Designing a minibinder against a Planctomycetota histidine kinase

The target is a histidine kinase from Planctomycetota, possibly just one domain of it. Its sequence: MTPPSSDSHSRTDDRARDAARHQAAMDEVQGQYEELAELAGSLAHEIKNPLSIIHMNIELLSEDLVEMDTSASRRCLPRVDMVRDQCERMESLLRDFLRYARLRHIDLVSGSLNDQVQQVLSVYQAQADLQKVDLQQYLDPDLPSIRLHSDSLQSALMNLVKNALEAMPDGGQLWARTYSNRNGVCMDLIDTGSGVDDNTVLHMFEPFYSTKDGGSGLGLPTARKIIEAHGGRISVQSELNRGTKFSLQFPVPPRLG

The site is a largely helical surface with an adjoining loop. The starting binder has 63 residues: MDFRDLSDKTADELLAEFRKASGGKEDGVEELRRLHDALEPENQEEVKNIIRFFAVLFSILNQ

A model of the two together, with the target as the first chain:
């Protein structure tokens, strides 16, 4: 005979202690992440300072060489231009990285994925027209609301649309569709662009991975961080010379009563 | 040096590259090592990404 002793009361106290320990651990990790973001900002400032000095002096040298206007000074200008271009490239890389590195917990509210998709596609409509890319959207009018942060989610979607348009420099088609299923609320973005090989598929979400000259390799990693901060998941299917499909899945909030 | 040169390195290897490229920023190296060692493996990769990024930028700046 085993008497039911303080089991329910003890379990309630154990759950409260476990919840407190979990919250304390989460607070410590958040504090360390904030320290990491501050360190990244401090290191960026340490680069910006000498970079600014270099940029200023190269501009002054350029002005002097132009004023000097000799055959020797004119031969120096291309080298000066190369240094200036590198300064601007480093500034761009710093800006992209700080955007990537400073993503934190985002305040999510109930909202419409369809509204975000429509707004992003409207931003890119003119560029798509110039490139002869046919933008189409097939959005489920009964799509459940999800927890989202509009500005960050639109930034992620813009990274994906930009990637798709860059894959179609000579035109093509881009479809956005939304639907719901047992996995939650979903979105597909499908292009008829150049596609990528299997090795690129394995690595394309890694920071700094790029197959294009001049790219920071931070667009897709940033998009994935944002999607994951929304509790979602992103995956890709691609085949060289056939196109790319990005698939996003988001959890549906529990139904209330 | 570009980002691909650093893609498969350990934290110790990345910190050595950062120290070399930054001209010996010992306080930054120690802080980055401390944060790396305190975090879960997934978040440790984020510290490595910061080290990779700044090692590359300092190497460009100090050429």
């Amino acid at each position: 005979m085993t008497p039911p002793s303080s089991d329910s009361h003890s379990r309630t106290d154990d759950r409260a202690r476990d919840a407190a320990r979990h919250q304390a651990a989460m607070d410590e990790v958040q504090g360390q992440y904030e320290e990491l973001a501050e360190l990244a900002g401090s290191l960026a400032h340490e680069i910006k300072n000498p970079l600014s000095i270099i940029h200023m002096n190269i501009e002054l040298l350029s002005e002097d060489l132009v004023e000097m206007d000799t055959s020797a000074s004119r031969r120096c200008l291309p080298r000066v231009d190369m240094v200036r271009d590198q300064c601007e490239r480093m500034e761009s890389l710093l800006r992209d990285f700080l955007r990537y590195a400073r993503l934190r917990h985002i305040d999510l509210v109930s909202g419409s994925l369809n509204d975000q998709v429509q707004q992003v596609l409207s931003v890119y409509q003119a560029q798509a027209d110039l490139q002869k890319v046919d933008l189409q959207q097939y959005l489920d009018p009964d799509l459940p609301s999800i927890r989202l942060h509009s500005d960050s989610l639109q930034s992620a979607l813009m990274n994906l649309v930009k990637n798709a348009l860059e894959a179609m420099p000579d035109g093509g088609q881009l479809w956005a569709r939304t639907y719901s299923n047992r996995n939650g609320v979903c979105m597909d973005l499908i292009d008829t662009g150049s596609g990528v090989d299997d090795n690129t598929v394995l690595h394309m979400f890694e920071p700094f991975y790029s197959t294009k000259d001049g790219g920071s390799g931070l667009g897709l990693p940033t998009a994935r961080k944002i999607i994951e901060a929304h509790g979602g998941r992103i995956s890709v299917q691609s085949e060289l010379n056939r196109g790319t499909k990005f698939s996003l899945q988001f959890p549906v909030p529990p139904r209330l009563g | 040096m570009d980002f691909r040169d650093l893609s498969d390195k350990t934290a110790d290897e990345l910190l050595a590259e950062f120290r070399k490229a930054s001209g010996g920023k010992e306080d930054g190296v120690e802080e980055l090592r401390r944060l790396h060692d305190a975090l879960e493996p997934e978040n440790q990769e984020e510290v490595k990404n910061i080290i990779r990024f700044f090692a590359v930028l300092f190497s460009i700046l100090n050429q």

All structures and outcomes here are computed, not measured. Each variant is built on and compared with the template, the best design so far. Changes are always in the binder, and target residues are marked as such.

What happens on changing Gly28, which has no steady target contact, to Tyr?

Prediction: Computed affinity rises sharply, and this variant becomes the template. From the second helix, Tyr28 lies against target Leu39, Ser42, Leu43 and Glu46, hydrogen bonding to the serine and glutamate. A ring with a hydroxyl probably suits this partly greasy, partly polar patch.

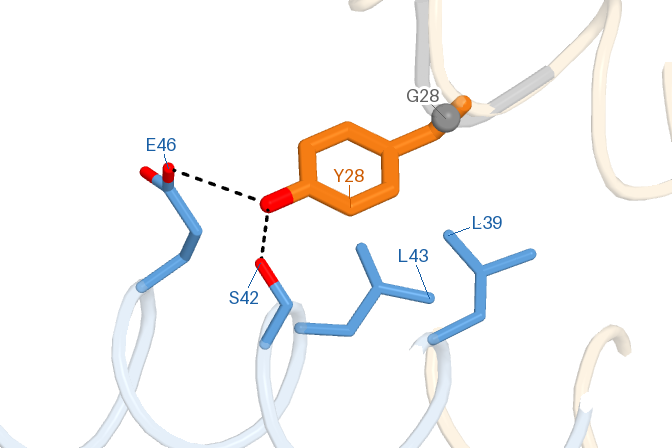
Gly28 to Tyr near target Leu39, Ser42, Leu43 and Glu46, with the old residue gray, the new orange and the target blue. The close-ups each come from a single predicted structure, whose polar contacts are dashed; a bond that most other predictions lack is treated as absent in the text.

Binder Glu46 touches target Tyr33 and hydrogen bonds to target Tyr100. What does Glu46 to Ser do?

Prediction: The change is expected to hurt. Serine only grazes target Tyr33 and Leu36, and seems too short to keep the hydrogen bond.

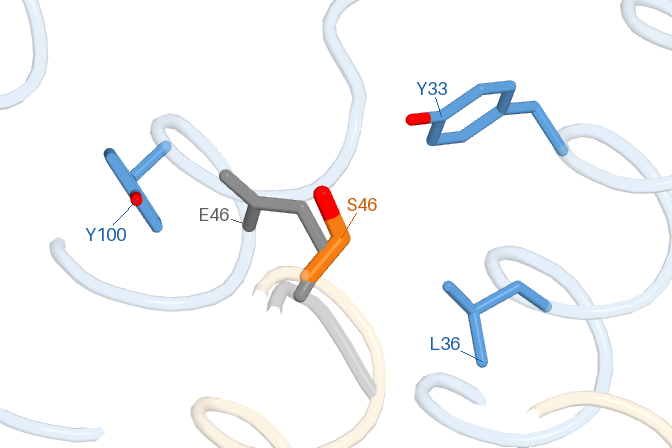
Glu46 to Ser near target Tyr33, Leu36 and Tyr100.

Phe54, in the third helix, sits among target Ala40, Leu43, Ala44, Ile47, Leu94 and Phe97. How does Phe54 to Leu fare?

Prediction: A much weaker binder is expected. No reliable pose emerges, but leucine may be too small to fill this hydrophobic pocket.

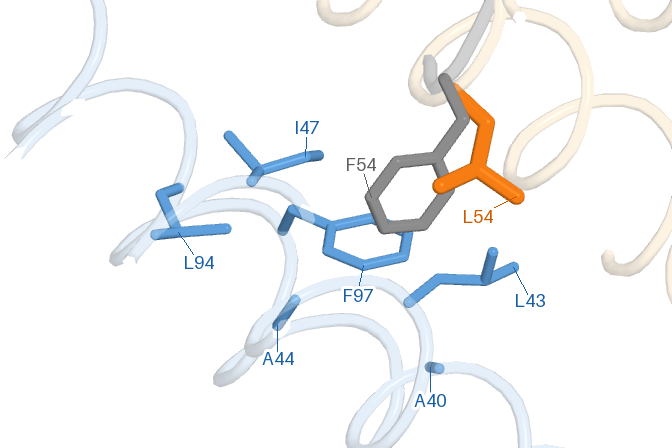
Phe54 to Leu near target Leu43, Ile47, Leu94 and Phe97.

Arg34 forms a salt bridge with target Glu35, and Asn49 rests on the target loop at Pro207 and Phe208. What about Arg34 to Lys with Asn49 to Phe?

Prediction: Modelled affinity falls steeply. Lys34 loses the bridge, while Phe49 adds target Phe97, Tyr100 and Leu218. Binder Glu46 trades its bond to target Tyr100 for a salt bridge with target Arg104. The lost polar links may outweigh the extra packing, though neither change is isolated.

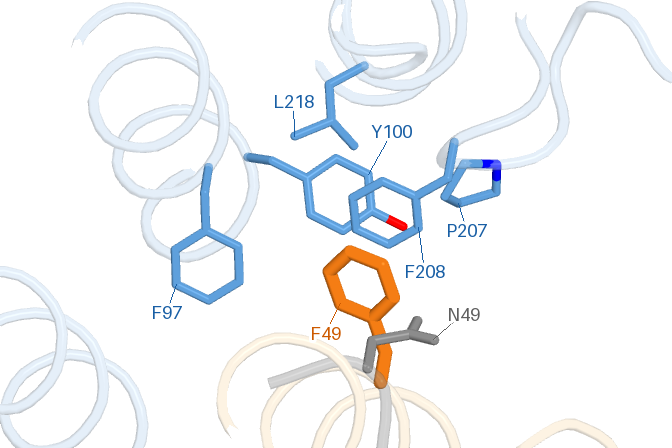
Asn49 to Phe near target Phe97, Tyr100, Pro207 and Phe208.

Phe3 touches target Phe208, Leu35 and Val47 share target Leu36, and Phe54 fills its pocket. What follows from Phe3 to Tyr, Leu35 to Tyr, Val47 to Ser and Phe54 to Ile?

Prediction: The set is expected to hurt greatly, and the binder cannot be placed with confidence. Losing the Phe54 ring again is a plausible cause, but the others may contribute.

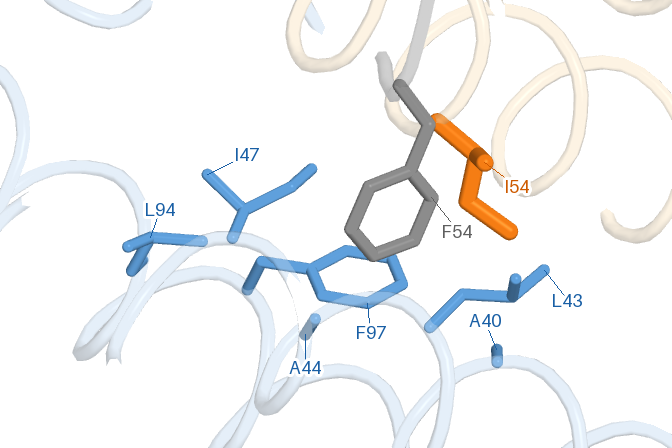
Phe54 to Ile near target Leu43, Ile47, Leu94 and Phe97.

Ala38 brushes target Gln32, while Phe53 meets target Leu93, Leu94, Phe97 and Phe208. What comes of Ala38 to Ser with Phe53 to Ser?

Prediction: This is expected to be a far weaker binder. Ser38 hydrogen bonds to target Gln32, but Ser53 loses both leucines. The missing hydrophobic bulk probably dominates.

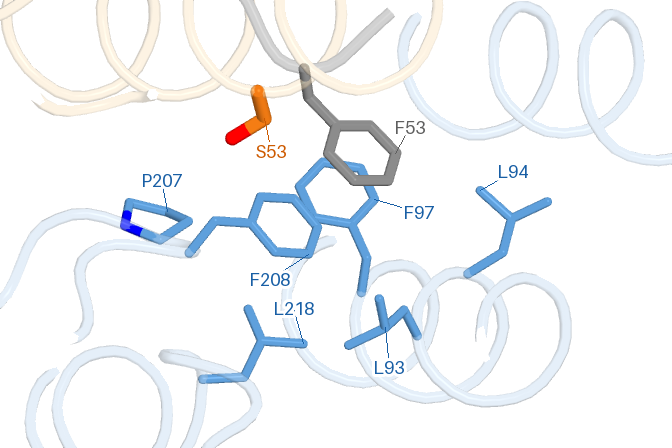
Phe53 to Ser near target Leu93, Leu94, Phe97 and Phe208.

Lys25, in a loop, forms a salt bridge with target Glu46, part of the patch under Tyr28. How do Lys25 to Asn and Tyr28 to Asn compare?

Prediction: Computed affinity falls. Both asparagines hydrogen bond to target Glu46, but the bridge goes and Asn28 packs only against target Leu43. Hydrogen bonds apparently cannot replace the ring and charge together.

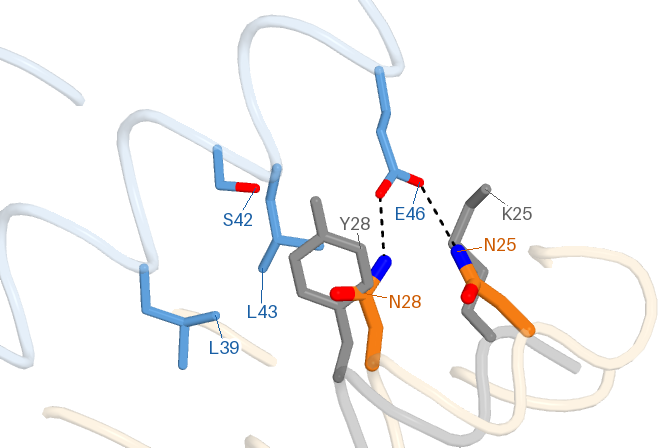
Lys25 to Asn and Tyr28 to Asn near target Leu39, Ser42, Leu43 and Glu46.

Phe58 lies against target Leu43, Glu46 and Ile47. What does Phe58 to Lys bring?

Prediction: A weaker binder is expected. Lys58 bridges to target Glu46 but leaves target Leu43, and Lys25 loses its own bridge. The change seems to give up packing merely to swap charge partners.

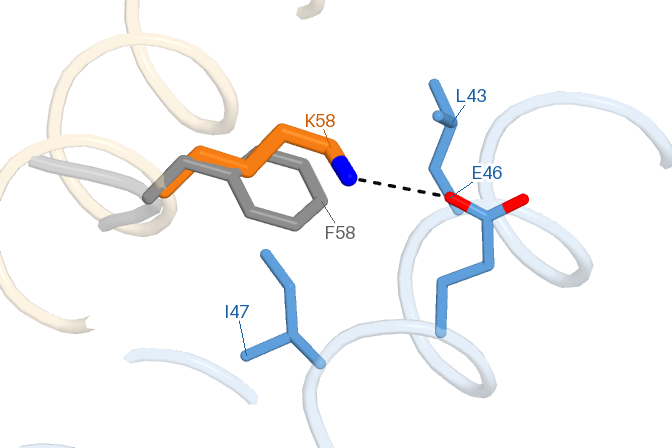
Phe58 to Lys near target Leu43, Glu46 and Ile47.

Binder Leu39, in the loop after the second helix, touches target Gln32, which Ala38 just reaches. What about Ala38 to Gly with Leu39 to Phe?

Prediction: The pair is expected to help, and both enter the template. Gly38 makes a backbone hydrogen bond to target Gln32, and Phe39 spans target Gln32, Tyr33 and Leu36. Either the bond or the broader packing could be responsible.

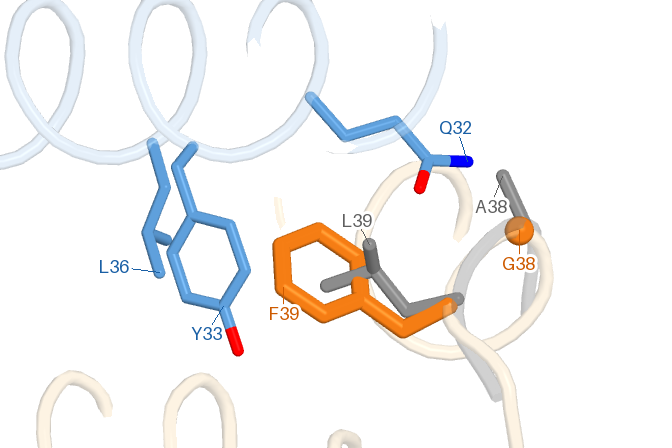
Ala38 to Gly and Leu39 to Phe near target Gln32, Tyr33 and Leu36.

Phe3, in the opening loop, leans on target Phe208. How does Phe3 to Val fare?

Prediction: Modelled affinity falls. Valine keeps the contact, but presumably offers the target's ring less surface.

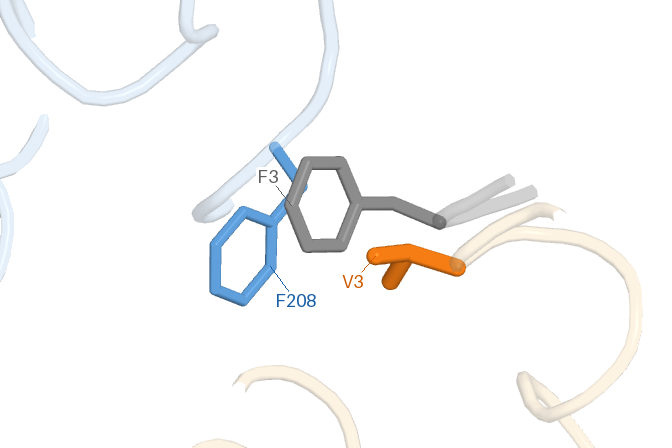
Phe3 to Val near target Phe208.

Arg34 pairs with target Glu35, and Val47 touches target Leu36. What follows from Arg34 to Lys with Val47 to Ala?

Prediction: Together they are expected to hurt. Ala47 still meets the leucine, while Lys34 again loses the bridge. That repeated loss suggests arginine matters, although alanine's smaller size may also cost something.

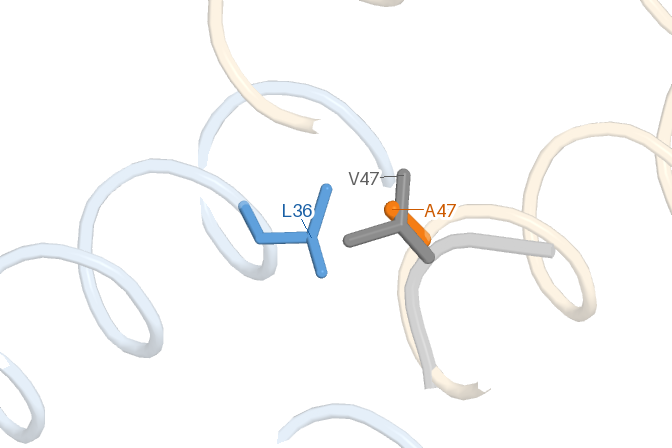
Val47 to Ala near target Leu36.

Asn43 skims target Tyr33. What does Asn43 to Gln do?

Prediction: Expected affinity is about unchanged, and the template keeps Asn43. The longer glutamine settles against the tyrosine, apparently to little effect.

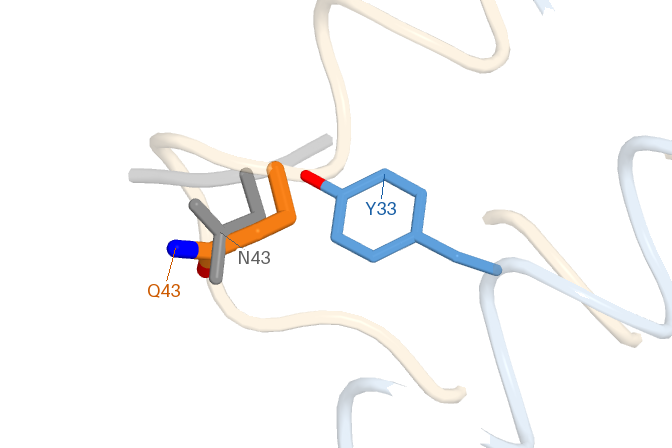
Asn43 to Gln near target Tyr33.

Leu35 nestles against target Glu35 and Leu36. What about Leu35 to Tyr alone?

Prediction: The variant is expected to be a weaker binder. Tyr35 shifts from target Leu36 to target Leu39, and both the Arg34 bridge and the Gly38 hydrogen bond disappear. The bulkier ring may unseat this end of the helix.

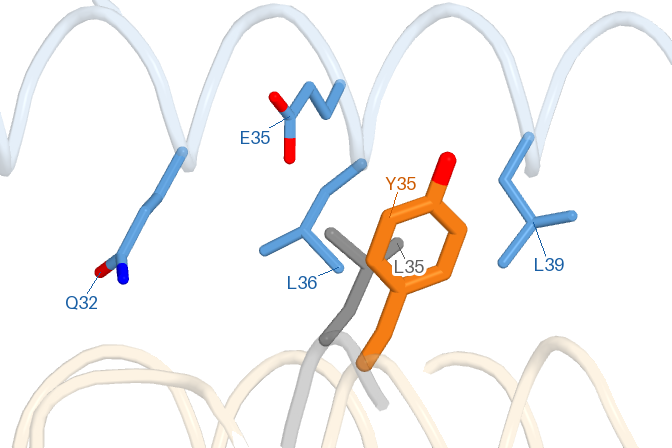
Leu35 to Tyr near target Gln32, Glu35, Leu36 and Leu39.

In the template, Leu57 contacts target Ile47 and Leu94. What comes of Leu57 to Met?

Prediction: Computed affinity rises, and Met57 joins the template. It touches target Ile47 and Met90. Its flexible chain may fit better, though the contacts alone do not explain the gain.

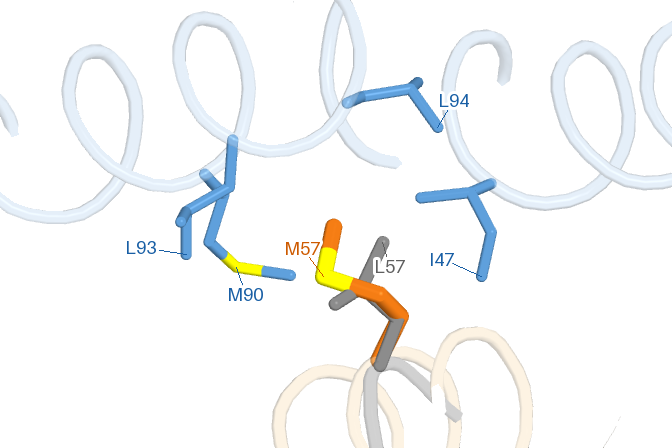
Leu57 to Met near target Ile47, Met90, Leu93 and Leu94.

Lys25 still bridges to target Glu46. How does Lys25 to Tyr compare?

Prediction: Modelled affinity holds roughly level, so Lys25 stays. Tyrosine hydrogen bonds to the glutamate and rests against it, perhaps offsetting the lost charge pair.

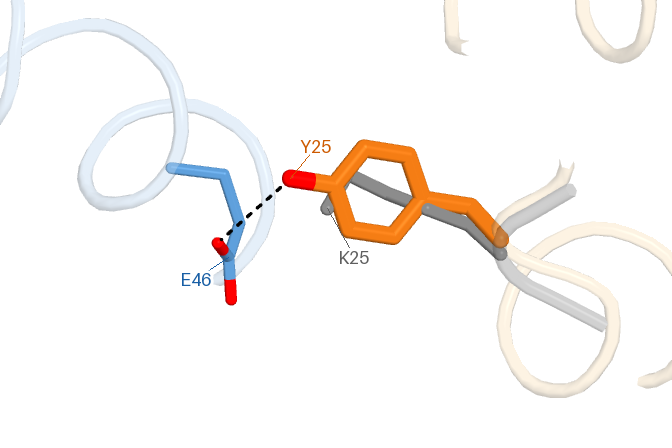
Lys25 to Tyr near target Glu46.

Ser7 has no steady target partner, Glu31 touches target Leu39, Ile50 meets target Leu36 and Phe97, and Ile60 meets target Met90. What about Ser7 to Arg, Glu31 to Leu, Ile50 to Tyr and Ile60 to Arg?

Prediction: A much weaker binder is expected, with no dependable pose. Tyr50 may crowd the middle of the interface, but the four effects cannot be separated.

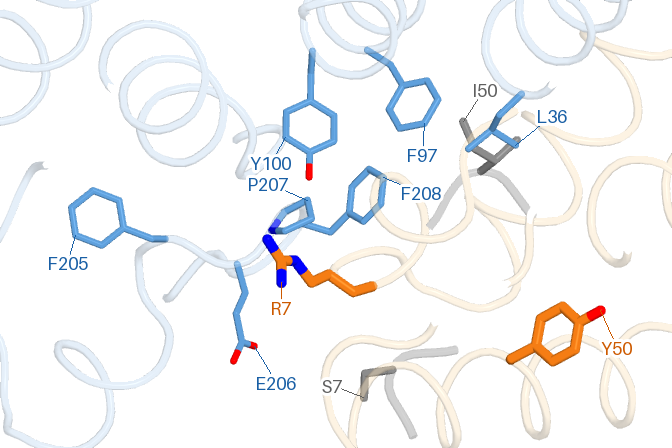
Ile50 to Tyr and Ser7 to Arg, laid onto the template's pose, near target Leu36, Phe97, Tyr100 and Phe208.

Arg4 makes no lasting target contact, Asn43 skims target Tyr33, and Ile50 and Ile60 sit as just described. What follows from Arg4 to Lys, Asn43 to Glu, Ile50 to Val and Ile60 to Arg?

Prediction: This is expected to be a stronger binder, and all four changes are kept. Glu43 packs against and hydrogen bonds to target Tyr33, while Lys4 stays free and Val50 and Arg60 keep their predecessors' partners. Binder Leu61 also gains target Leu51. The new bond may contribute, but no single change can be credited.

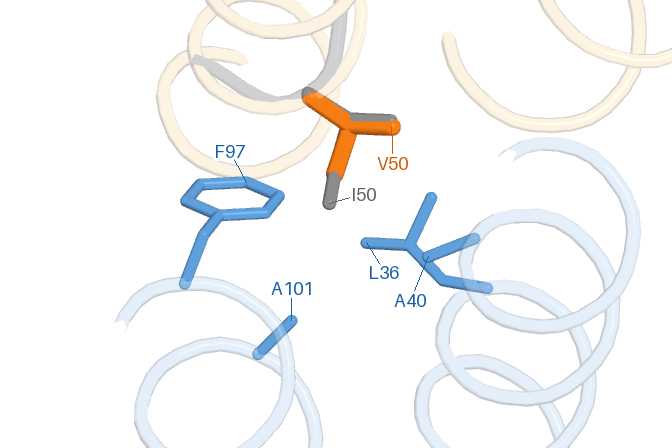
Ile50 to Val near target Leu36, Ala40, Phe97 and Ala101.

That variant is the best overall and is predicted to bind far more strongly than the start. It carries Lys4, Tyr28, Gly38, Phe39, Glu43, Val50, Met57 and Arg60: MDFKDLSDKTADELLAEFRKASGGKEDYVEELRRLHDGFEPEEQEEVKNVIRFFAVMFSRLNQ

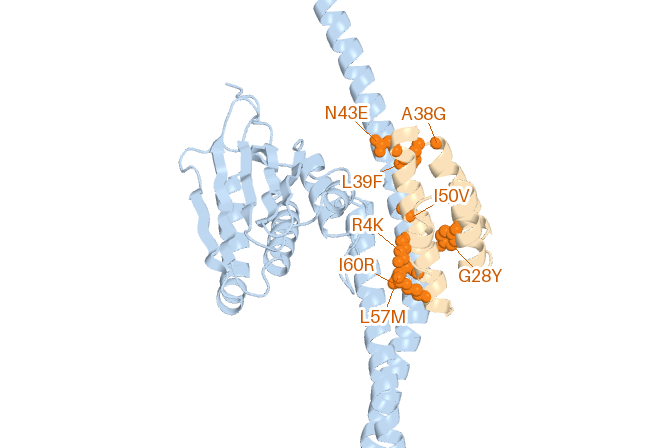
The final complex, with the target pale blue, the binder pale orange and changed side chains as orange spheres.

The predictions favor a hydrophobic face on the binder's third helix, with Phe53, Phe54, Met57 and Phe58 covering the target around Leu43, Ile47, Met90, Leu94 and Phe97. Around it, they favor Tyr28 on the mixed patch at target Ser42, Phe3 against target Phe208, and Phe39 together with Gly38 near target Gln32. The preferred polar side chains are long: Arg34 for target Glu35, binder Glu46 for target Tyr100 and Lys225, and possibly Glu43 for target Tyr33. Position 25 accepts lysine or tyrosine.

They argue against shrinking the interface aromatics, putting lysine at 58 or placing tyrosine at 35. Less certainly, since these came in combinations, they disfavor rings at 49 and 50 and side chains smaller than valine at 47.